Substitutions in an antibody Fv against a bacterial polymerase nucleotidyl transferase domain-containing protein

Target (residues unprefixed): MPVRSLNSSVLNWPDHHQVIDEFKKWAEKYKQVSNIIKIGYFGSYATSSYGVGSDLDVIIILNESDIPFNRRSTRFDLTSISVPADLVIYTEKEWNMMKNSKFHQYIENNAKWIK

Starting Fv (H: heavy, L: light, each numbered sequentially): VH: QVQLQQSDAELVKPGASVKISCKASGYTFLTHLMHWVKQKPEQGLEWIGYIFPKNGETKYNEKFKGKATLTADKSSSTAYMQLNSLTSEDSAVYFCKMSRYQYWGQGTTLTVSS VL: DIVMTQSQKFMSTSLGNRVSVTCKASQNIDIRLAWFQQKPGQSPKTLIYSEDVRASGVPDRFTGSGSGTDFTLTINNVQSEDLAEYFCQQYNSASLTFGGGTKLEIK

Computed backbone of the complex, before any changes:
């Protein structure tokens, strides 16, 4: 039998304090990396609107990158986080070019930064 | 690049079961929900449910409880959807989808015909 | 359940024109709105996410806007390859819901 497909999801979704603590612990190894300018989370965990099935939304701002946008997330291993995690990674230049978008404004107003 | 490669089209008889696969590559399979979506030409897109491969947790659209069963194999980075007690109403294209807003598999056409 | 409504099922336009596809959510979904393009016989392709962020490789003639419940996909300078169906999707909930789709025809 494959690993679990029971309709018992109510029992196993982690408490949000646990998720945030896991994220902070995961992020500790990156606080000293000079190419990483900012690390934070946004979305439901940042606005206290989380529930069963909620993803942790992570944002990282790099000084620079020679890796295409669509492949940057593979450089970060979030498997220690107990919920699904989405990761978006911008360079500082890219982030500044987006400053007038609703997404940029949303992040600036709602994200929780730990670096 | 992210790729979601689904199994081939199926032609099956009413009452049978089918298991559609979705093999993932180009991202960390364990850290993302895998969603499944049904599409019929005139009825649009319907969300079936998701599986979190890391721990096997699932959530189903109530309409599909008892019809669909979602599983995942961590070692092969493959998600599965089994559909039971097939009827003509189950004839559709079925997609796997990673990320809430981005990557889609190529689709698997299921035809249920007597 | 968050209901997504695309009130126009069909739209017709000419090459080079500007067209707007609309989508309404039954409740505030913040910026958690995506737009997909689906051509006949193909899987959906993401055009826009987070209301107004273009996916990689999507031409800048596609733009998104919105106000938490009312969202618009604007296609400027319509090209022949834009013949497709366009869907909105909310992801404010892990239980995804989709608009009914809008088919764009090019005369």
């Amino acid at each position: 039998m494959p690993v679990r497909s029971l309709n018992s999801s109510v029992l196993n979704w982690p408490d949000h304090h646990q998720v945030i603590d896991e994220f902070k612990k995961w992020a500790e190894k990156y606080k000293q990396v000079s190419n990483i300018i900012k690390i934070g989370y946004f979305g439901s965990y940042a606005t206290s609107s989380y529930g069963v099935g909620s993803d942790l939304d992570v944002i990282i701002i790099l000084n620079e990158s020679d890796i295409p946008f669509n492949r940057r997330s593979t450089r970060f291993d979030l498997t220690s986080i107990s919920v699904p995690a989405d990761l978006v990674i911008y360079t500082e230049k890219e982030w500044n070019m987006m400053k007038n978008s609703k997404f940029h404004q949303y992040i600036e107003n709602n994200a929780k930064w730990i670096k | 690049q992210v790729q979601l490669q689904q199994s081939d089209a199926e032609l099956v008889k009413p009452g049978a079961s089918v298991k559609i696969s979705c093999k993932a590559s180009g991202y960390t399979f364990l850290t993302h929900l895998m969603h499944w979506v049904k599409q019929k030409p005139e009825q649009g897109l319907e969300w079936i449910g998701y599986i979190f491969p890391k721990n096997g947790e699932t959530k189903y659209n109530e309409k599909f409880k008892g019809k669909a069963t979602l599983t995942a194999d961590k070692s092969s980075s493959t998600a599965y959807m089994q559909l039971n007690s097939l009827t003509s109403e189950d004839s559709a294209v079925y997609f796997c989808k990673m990320s809430r807003y981005q990557y889609w598999g190529q689709g698997t056409t299921l035809t249920v015909s007597s | 359940d968050i209901v997504m409504t695309q009130s126009q099922k069909f739209m017709s336009t000419s090459l080079g024109n500007r067209v707007s596809v609309t989508c309404k959510a039954s409740q505030n979904i913040d910026i958690r709105l995506a737009w997909f393009q689906q051509k006949p016989g193909q899987s959906p392709k993401t055009l826009i996410y987070s209301e107004d962020v273009r996916a990689s490789g999507v031409p800048d003639r596609f733009t998104g806007s919105g106000s938490g419940t009312d969202f618009t996909l604007t296609i400027n300078n319509v090209q022949s390859e834009d013949l497709a169906e366009y869907f909105c999707q909310q992801y404010n909930s892990a239980s995804l819901t989709f608009g009914g789709g809008t088919k764009l025809e090019i005369k």

Every structure and binding outcome here was predicted by computation, with nothing measured.

1. H:R100Y replaced a CDR-H3 arginine that formed salt bridges with the target's D55, D57 and D86. The variant was predicted to perform far worse than the running best, the starting design. It had no reliable pose, probably because neutral tyrosine could not compensate those clustered carboxylates.

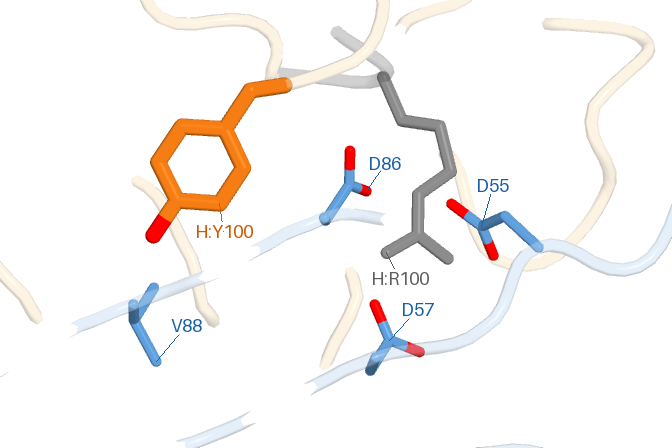
H:R100Y near D55, D57 and D86, with the old side chain gray, the new one orange and target residues blue. These views use one predicted model apiece and draw its polar contacts as dashes; a bond that most other predictions lack is treated as absent in the text.

2. H:L30K, H:H32N, H:F52L and H:Y103H came together. H:H32 had hydrogen-bonded to D86, H:F52 had packed against W13, S82, V83 and P84, and H:L30 and H:Y103 had grazed T79 and N70, respectively. The prediction: a far worse binder, with no dependable placement. Shrinking the aromatic at H:52 was a plausible cause, though untested alone.

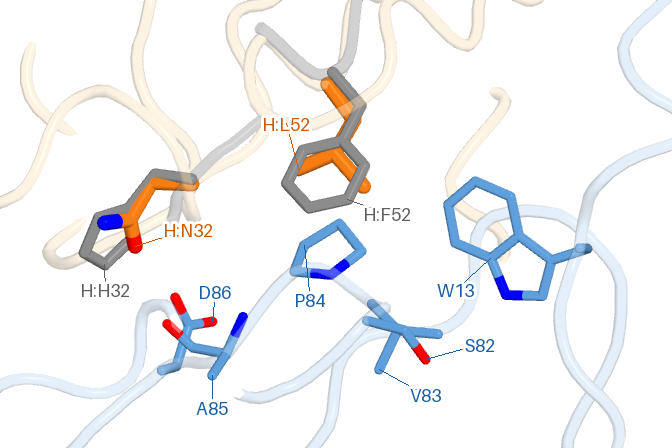
H:F52L and H:H32N laid onto the earlier pose, near W13, P84 and D86.

3. H:R100E reversed the charge facing D55, D57 and D86. Its predicted effect was to weaken binding greatly. The complex could not be modelled with confidence, as might be expected when repulsion replaces salt bridges.

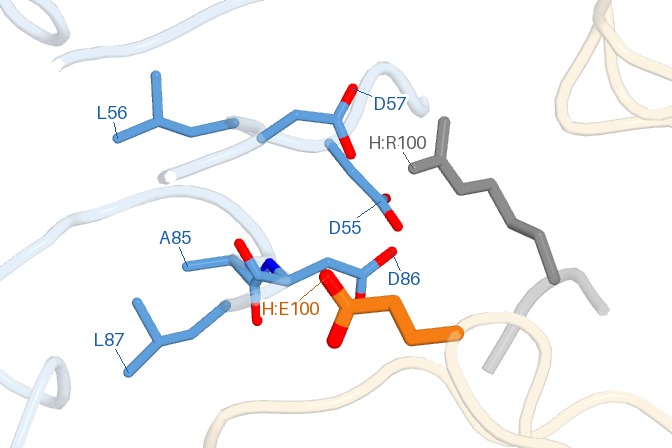
H:R100E laid onto the earlier pose, near D55, D57 and D86.

4. H:Y27W, H:Y50P and H:T58K accompanied H:R100E. H:Y27 had brushed T74, H:Y50 had rested on G53, H:T58 had lacked a stable contact, and H:R100 had paired with the aspartates. This variant was predicted to perform worse than the running best. In a shifted pose, H:W27 packed on T74 and D77 and hydrogen-bonded to the T74 backbone, but H:P50 lost contact and H:E100 sat near the like charges of D55 and D86. The added contacts apparently could not offset that.

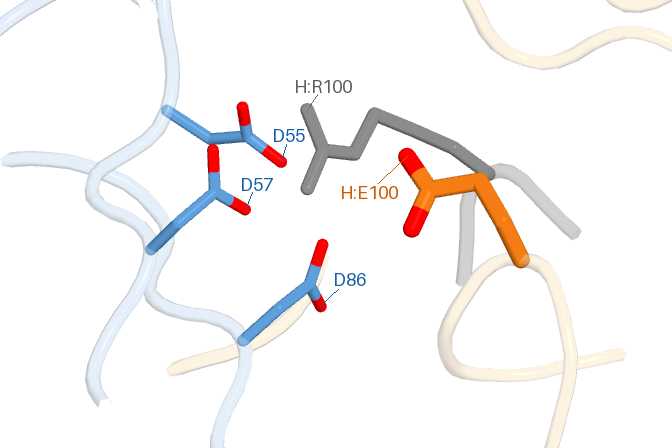
H:R100E with D55, D57 and D86.

5. H:Y103V shortened a CDR-H3 residue that had only skimmed N70. The prediction: a better binder, which became the running best. The valine made no lasting contact, but H:S99 and H:Q102 gained hydrogen bonds to D86, while H:K54 lost its bond to the I81 backbone. The benefit was probably indirect, with the loop settling better against D86.

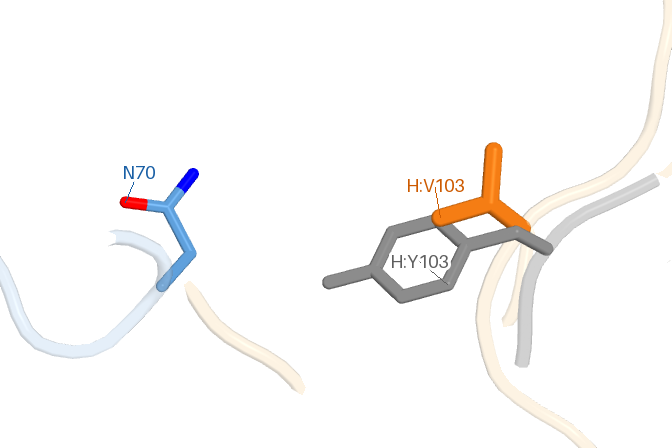
H:Y103V with N70.

6. H:T31L, H:F52L, H:R100Y and L:I31T were combined. H:T31 had packed on L78 and T79 and made a backbone hydrogen bond with A85, H:F52 had covered W13 and S82 to P84, H:R100 had engaged the aspartates, and L:I31 had leaned on F103 and Y106. Together they were predicted to weaken binding severely, leaving no trustworthy pose. H:R100Y alone had done likewise, so little could be learned about the others.

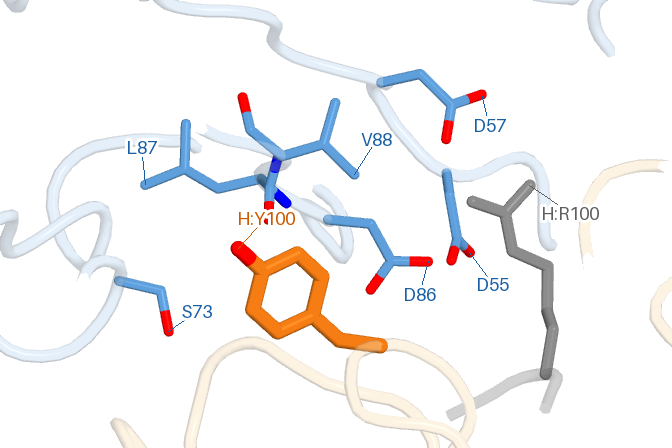
H:R100Y laid onto the earlier pose, near D55, D57 and D86.

7. L:Y49W enlarged a framework residue that had just reached F69, V88 and Y90. In the prediction it outperformed the running best and was carried forward. Tryptophan packed against V88 and F103, its broader ring likely covering hydrophobic surface that tyrosine had left open.

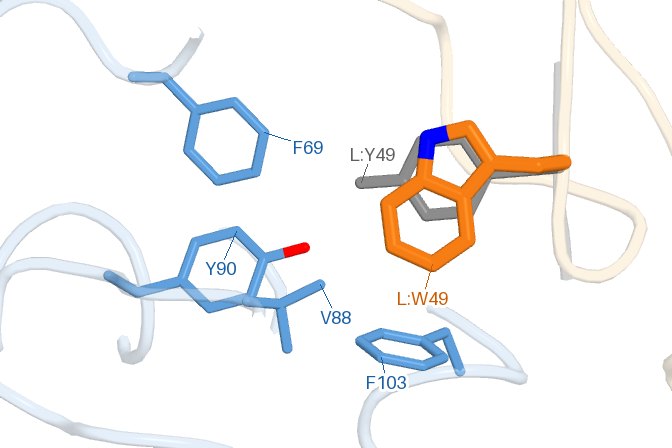
L:Y49W with F69, V88, Y90 and F103.

8. H:H32K replaced a CDR-H1 histidine that packed on and hydrogen-bonded to D86. The prediction: a worse binder. Lysine formed a salt bridge with D86 and a hydrogen bond to the A85 backbone, and H:K54 regained its bond to I81. However, the hydrogen bonds from H:Q102 to D86 and from H:E57 to N12 disappeared, as did L:D30's packing on Y106. Those losses may have outweighed the gains.

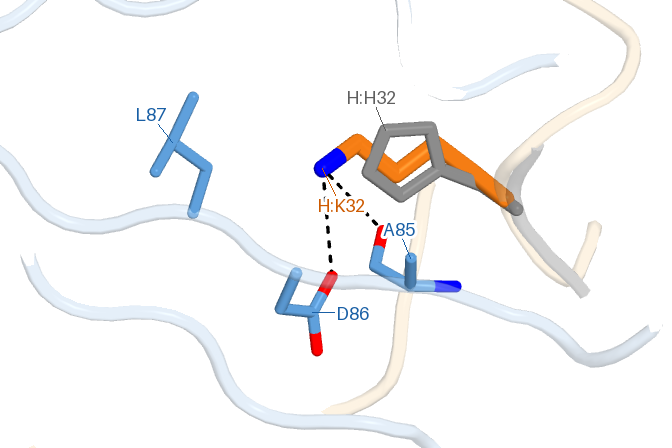
H:H32K with A85, D86 and L87.

9. H:G26R, H:L30D, H:T58A and L:R32K came next. H:G26 and H:L30 had lain at the fringes of T74 and T79, respectively, H:T58's backbone had hydrogen-bonded to S9, and L:R32 had hydrogen-bonded to Y106. Their predicted effect was to leave binding about as it was, and they were not kept. Both hydrogen bonds went, with L:K32 only brushing Y106, which suggested that neither was essential here.

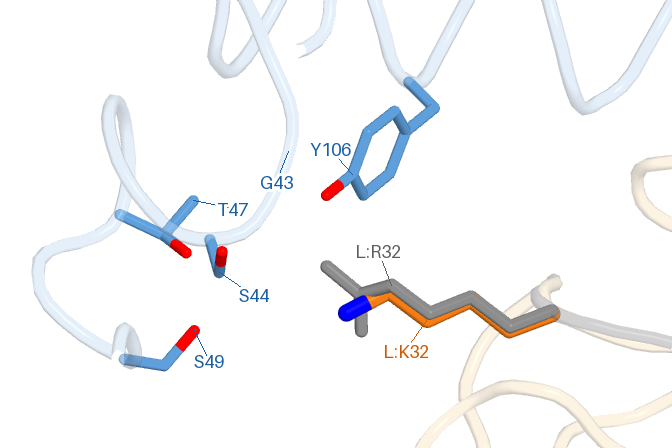
L:R32K with S44, T47, S49 and Y106.

10. L:I31W changed a CDR-L1 residue packed against F103 and Y106. Its modelled performance was far below the running best, and its placement was uncertain. Tryptophan was probably too bulky for the space beside these helical aromatics.

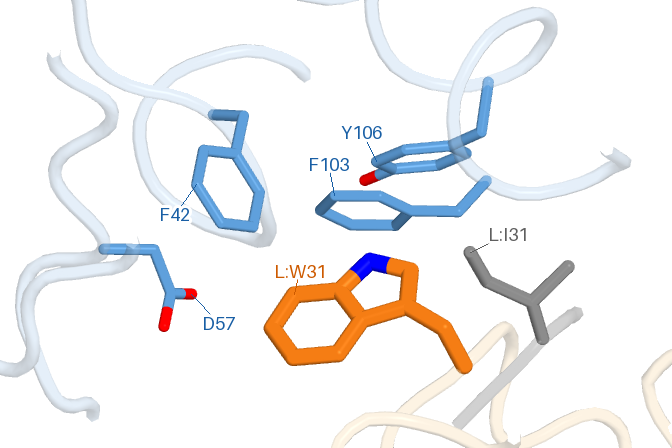
L:I31W with F103 and Y106.

11. H:G26L, H:L30G, H:Y50I and H:K54R were made together. H:G26 and H:L30 had been marginal, H:Y50 had grazed W13, V52 and G53, and H:K54 had packed on S82 and hydrogen-bonded to the T79 backbone. The prediction: a far worse binder. H:R54 bonded to the backbones of T79 and I81, but H:F52 came off W13 and S82, and H:R100 stopped packing on D55. Disturbing those anchors was the likely cost, though no single substitution could be blamed.

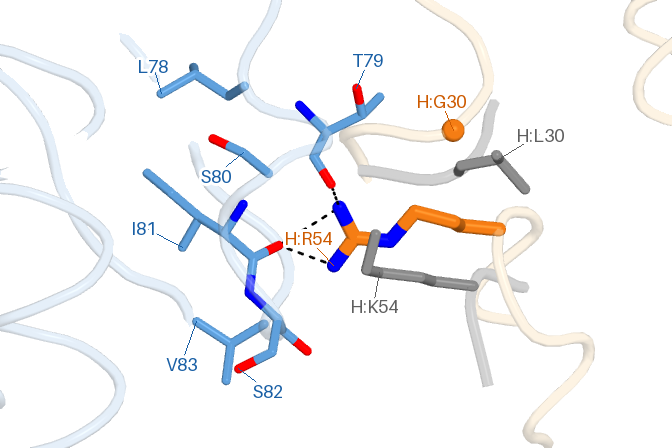
H:K54R and H:L30G with T79, I81 and S82.

12. H:R100G removed the side chain bridging D55, D57 and D86. It was predicted to weaken binding sharply. Glycine scarcely reached D86, H:H32 and H:Q102 lost their hydrogen bonds to it, and L:R32 lost its bond to Y106. New bonds from H:H32 to A85 and from H:Y101 to S73 did not compensate. The arginine seemed to hold the surrounding network in place.

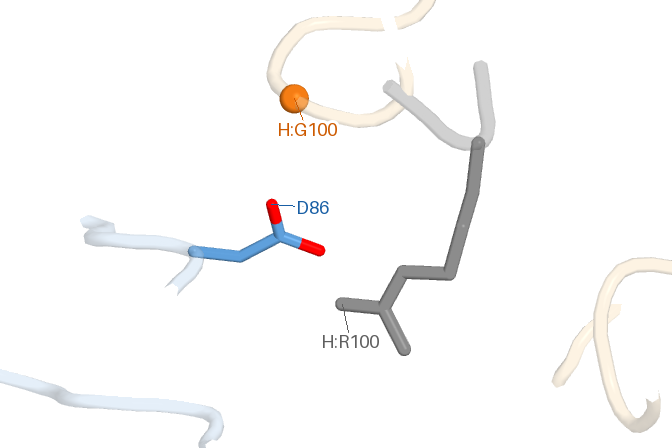
H:R100G with D86, the old binder laid onto the new pose.

13. L:D52N neutralized a CDR-L2 aspartate that packed on S101 and K102 and hydrogen-bonded to the K102 backbone. The variant was predicted to fare far worse than the running best. Asparagine kept no stable contact, and H:E57 and H:Q102 lost their bonds to N12 and D86. Since the shape hardly changed, the carboxylate probably mattered, as a strong hydrogen-bond acceptor beside a positive lysine.

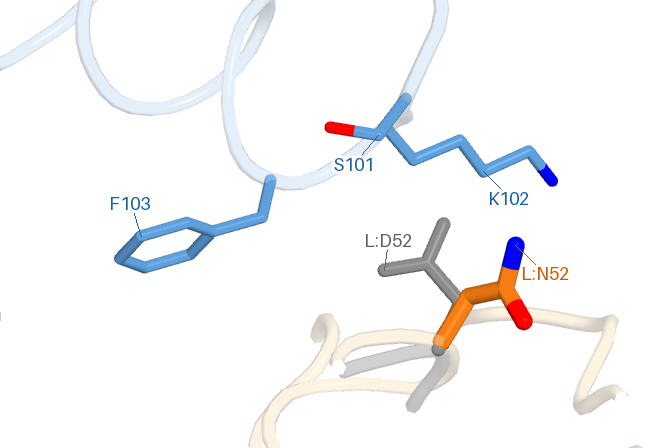
L:D52N with S101, K102 and F103.

14. H:T31K, H:F52W, L:R32P and L:E51Y were combined. H:T31 had contacted L78, T79 and A85, H:F52 had covered W13 and S82 to P84, L:R32 had bonded to Y106, and L:E51 had formed a salt bridge with K102. The prediction: a far worse binder, without a credible pose. Crowding, a proline-distorted loop or the lost charge pair could each have contributed.

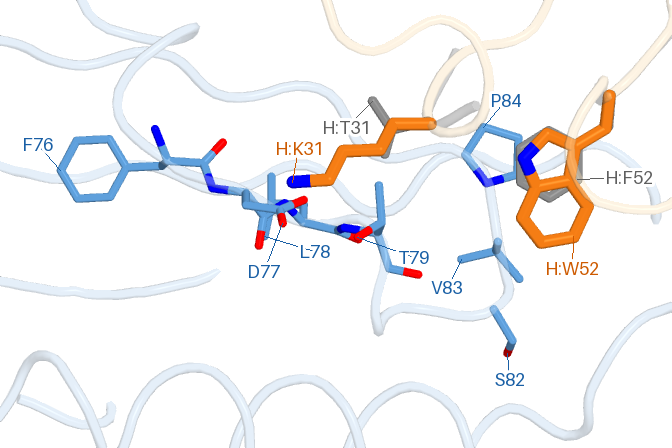
H:F52W and H:T31K laid onto the earlier pose, near T79, S82 and P84.

15. H:H32K was joined by H:E57A, L:D30E and L:N92Y. H:H32 had bonded to D86, H:E57 had bonded to N12 and packed on W13, L:D30 had packed on Y106, and L:N92 had made no regular contact. The set was predicted to strengthen binding and became the running best. H:K32 again engaged A85 and D86, while H:A57 and L:Y92 only grazed W13 and S49, respectively. The longer L:E30 added a hydrogen bond to Y106, and L:R32 gained packing on S44 and a bond to T47. Since H:H32K alone had scored worse, its companions presumably made the difference, perhaps through these light-chain contacts, but none was isolated.

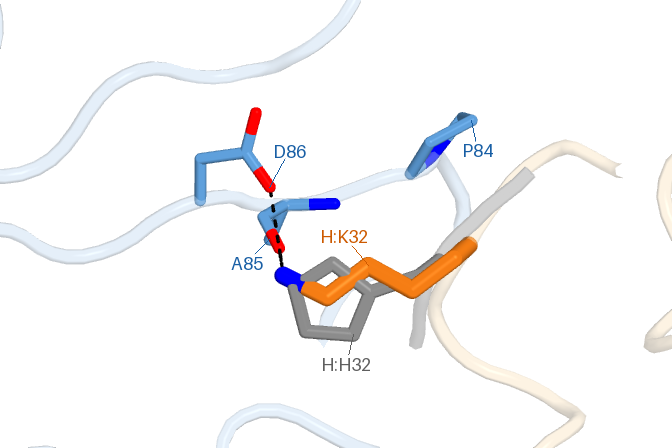
H:H32K with P84, A85 and D86.

16. H:R100Y replaced the arginine among the aspartates, now with H:K32 also paired to D86. Predicted performance fell far below the running best. Tyrosine made only glancing contact with D86, H:Q102 lost its bond there, and L:R32 let go of S44 and T47. The nearby lysine apparently could not stand in for arginine.

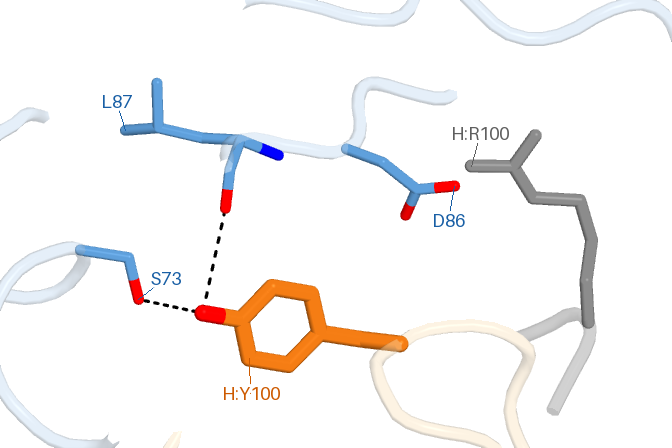
H:R100Y with S73, D86 and L87, the old binder laid onto the new pose.

The best design overall was variant 15, carrying H:H32K, H:E57A, H:Y103V, L:D30E, L:Y49W and L:N92Y. It had a confidently modelled interface and was predicted to bind far better than the start.

Final Fv: VH: QVQLQQSDAELVKPGASVKISCKASGYTFLTKLMHWVKQKPEQGLEWIGYIFPKNGATKYNEKFKGKATLTADKSSSTAYMQLNSLTSEDSAVYFCKMSRYQVWGQGTTLTVSS VL: DIVMTQSQKFMSTSLGNRVSVTCKASQNIEIRLAWFQQKPGQSPKTLIWSEDVRASGVPDRFTGSGSGTDFTLTINNVQSEDLAEYFCQQYYSASLTFGGGTKLEIK

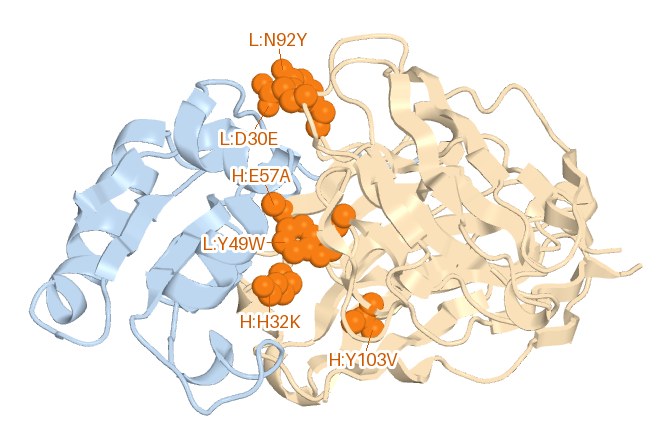
The final complex, target pale blue and binder pale orange, with side chains differing from the start as orange spheres.

For this target, the predictions favored arginine at H:100 against D55, D57 and D86, backed by a hydrogen bond from H:Q102 to D86. Around F103 they favored fitted hydrophobic packing, with tryptophan at L:49 and isoleucine at L:31, plus aspartate at L:52 beside K102. H:F52 on W13 and S82 to P84, and H:T31 along T79 and A85, persisted in the best design, though neither was varied alone. Valine beat tyrosine at H:103, while lysine at H:32 and glutamate at L:30 were favored only as part of a combination. The changes to avoid, by these predictions, were a neutral or acidic residue at H:100, a bulky ring at L:31 and loss of the charge at L:52.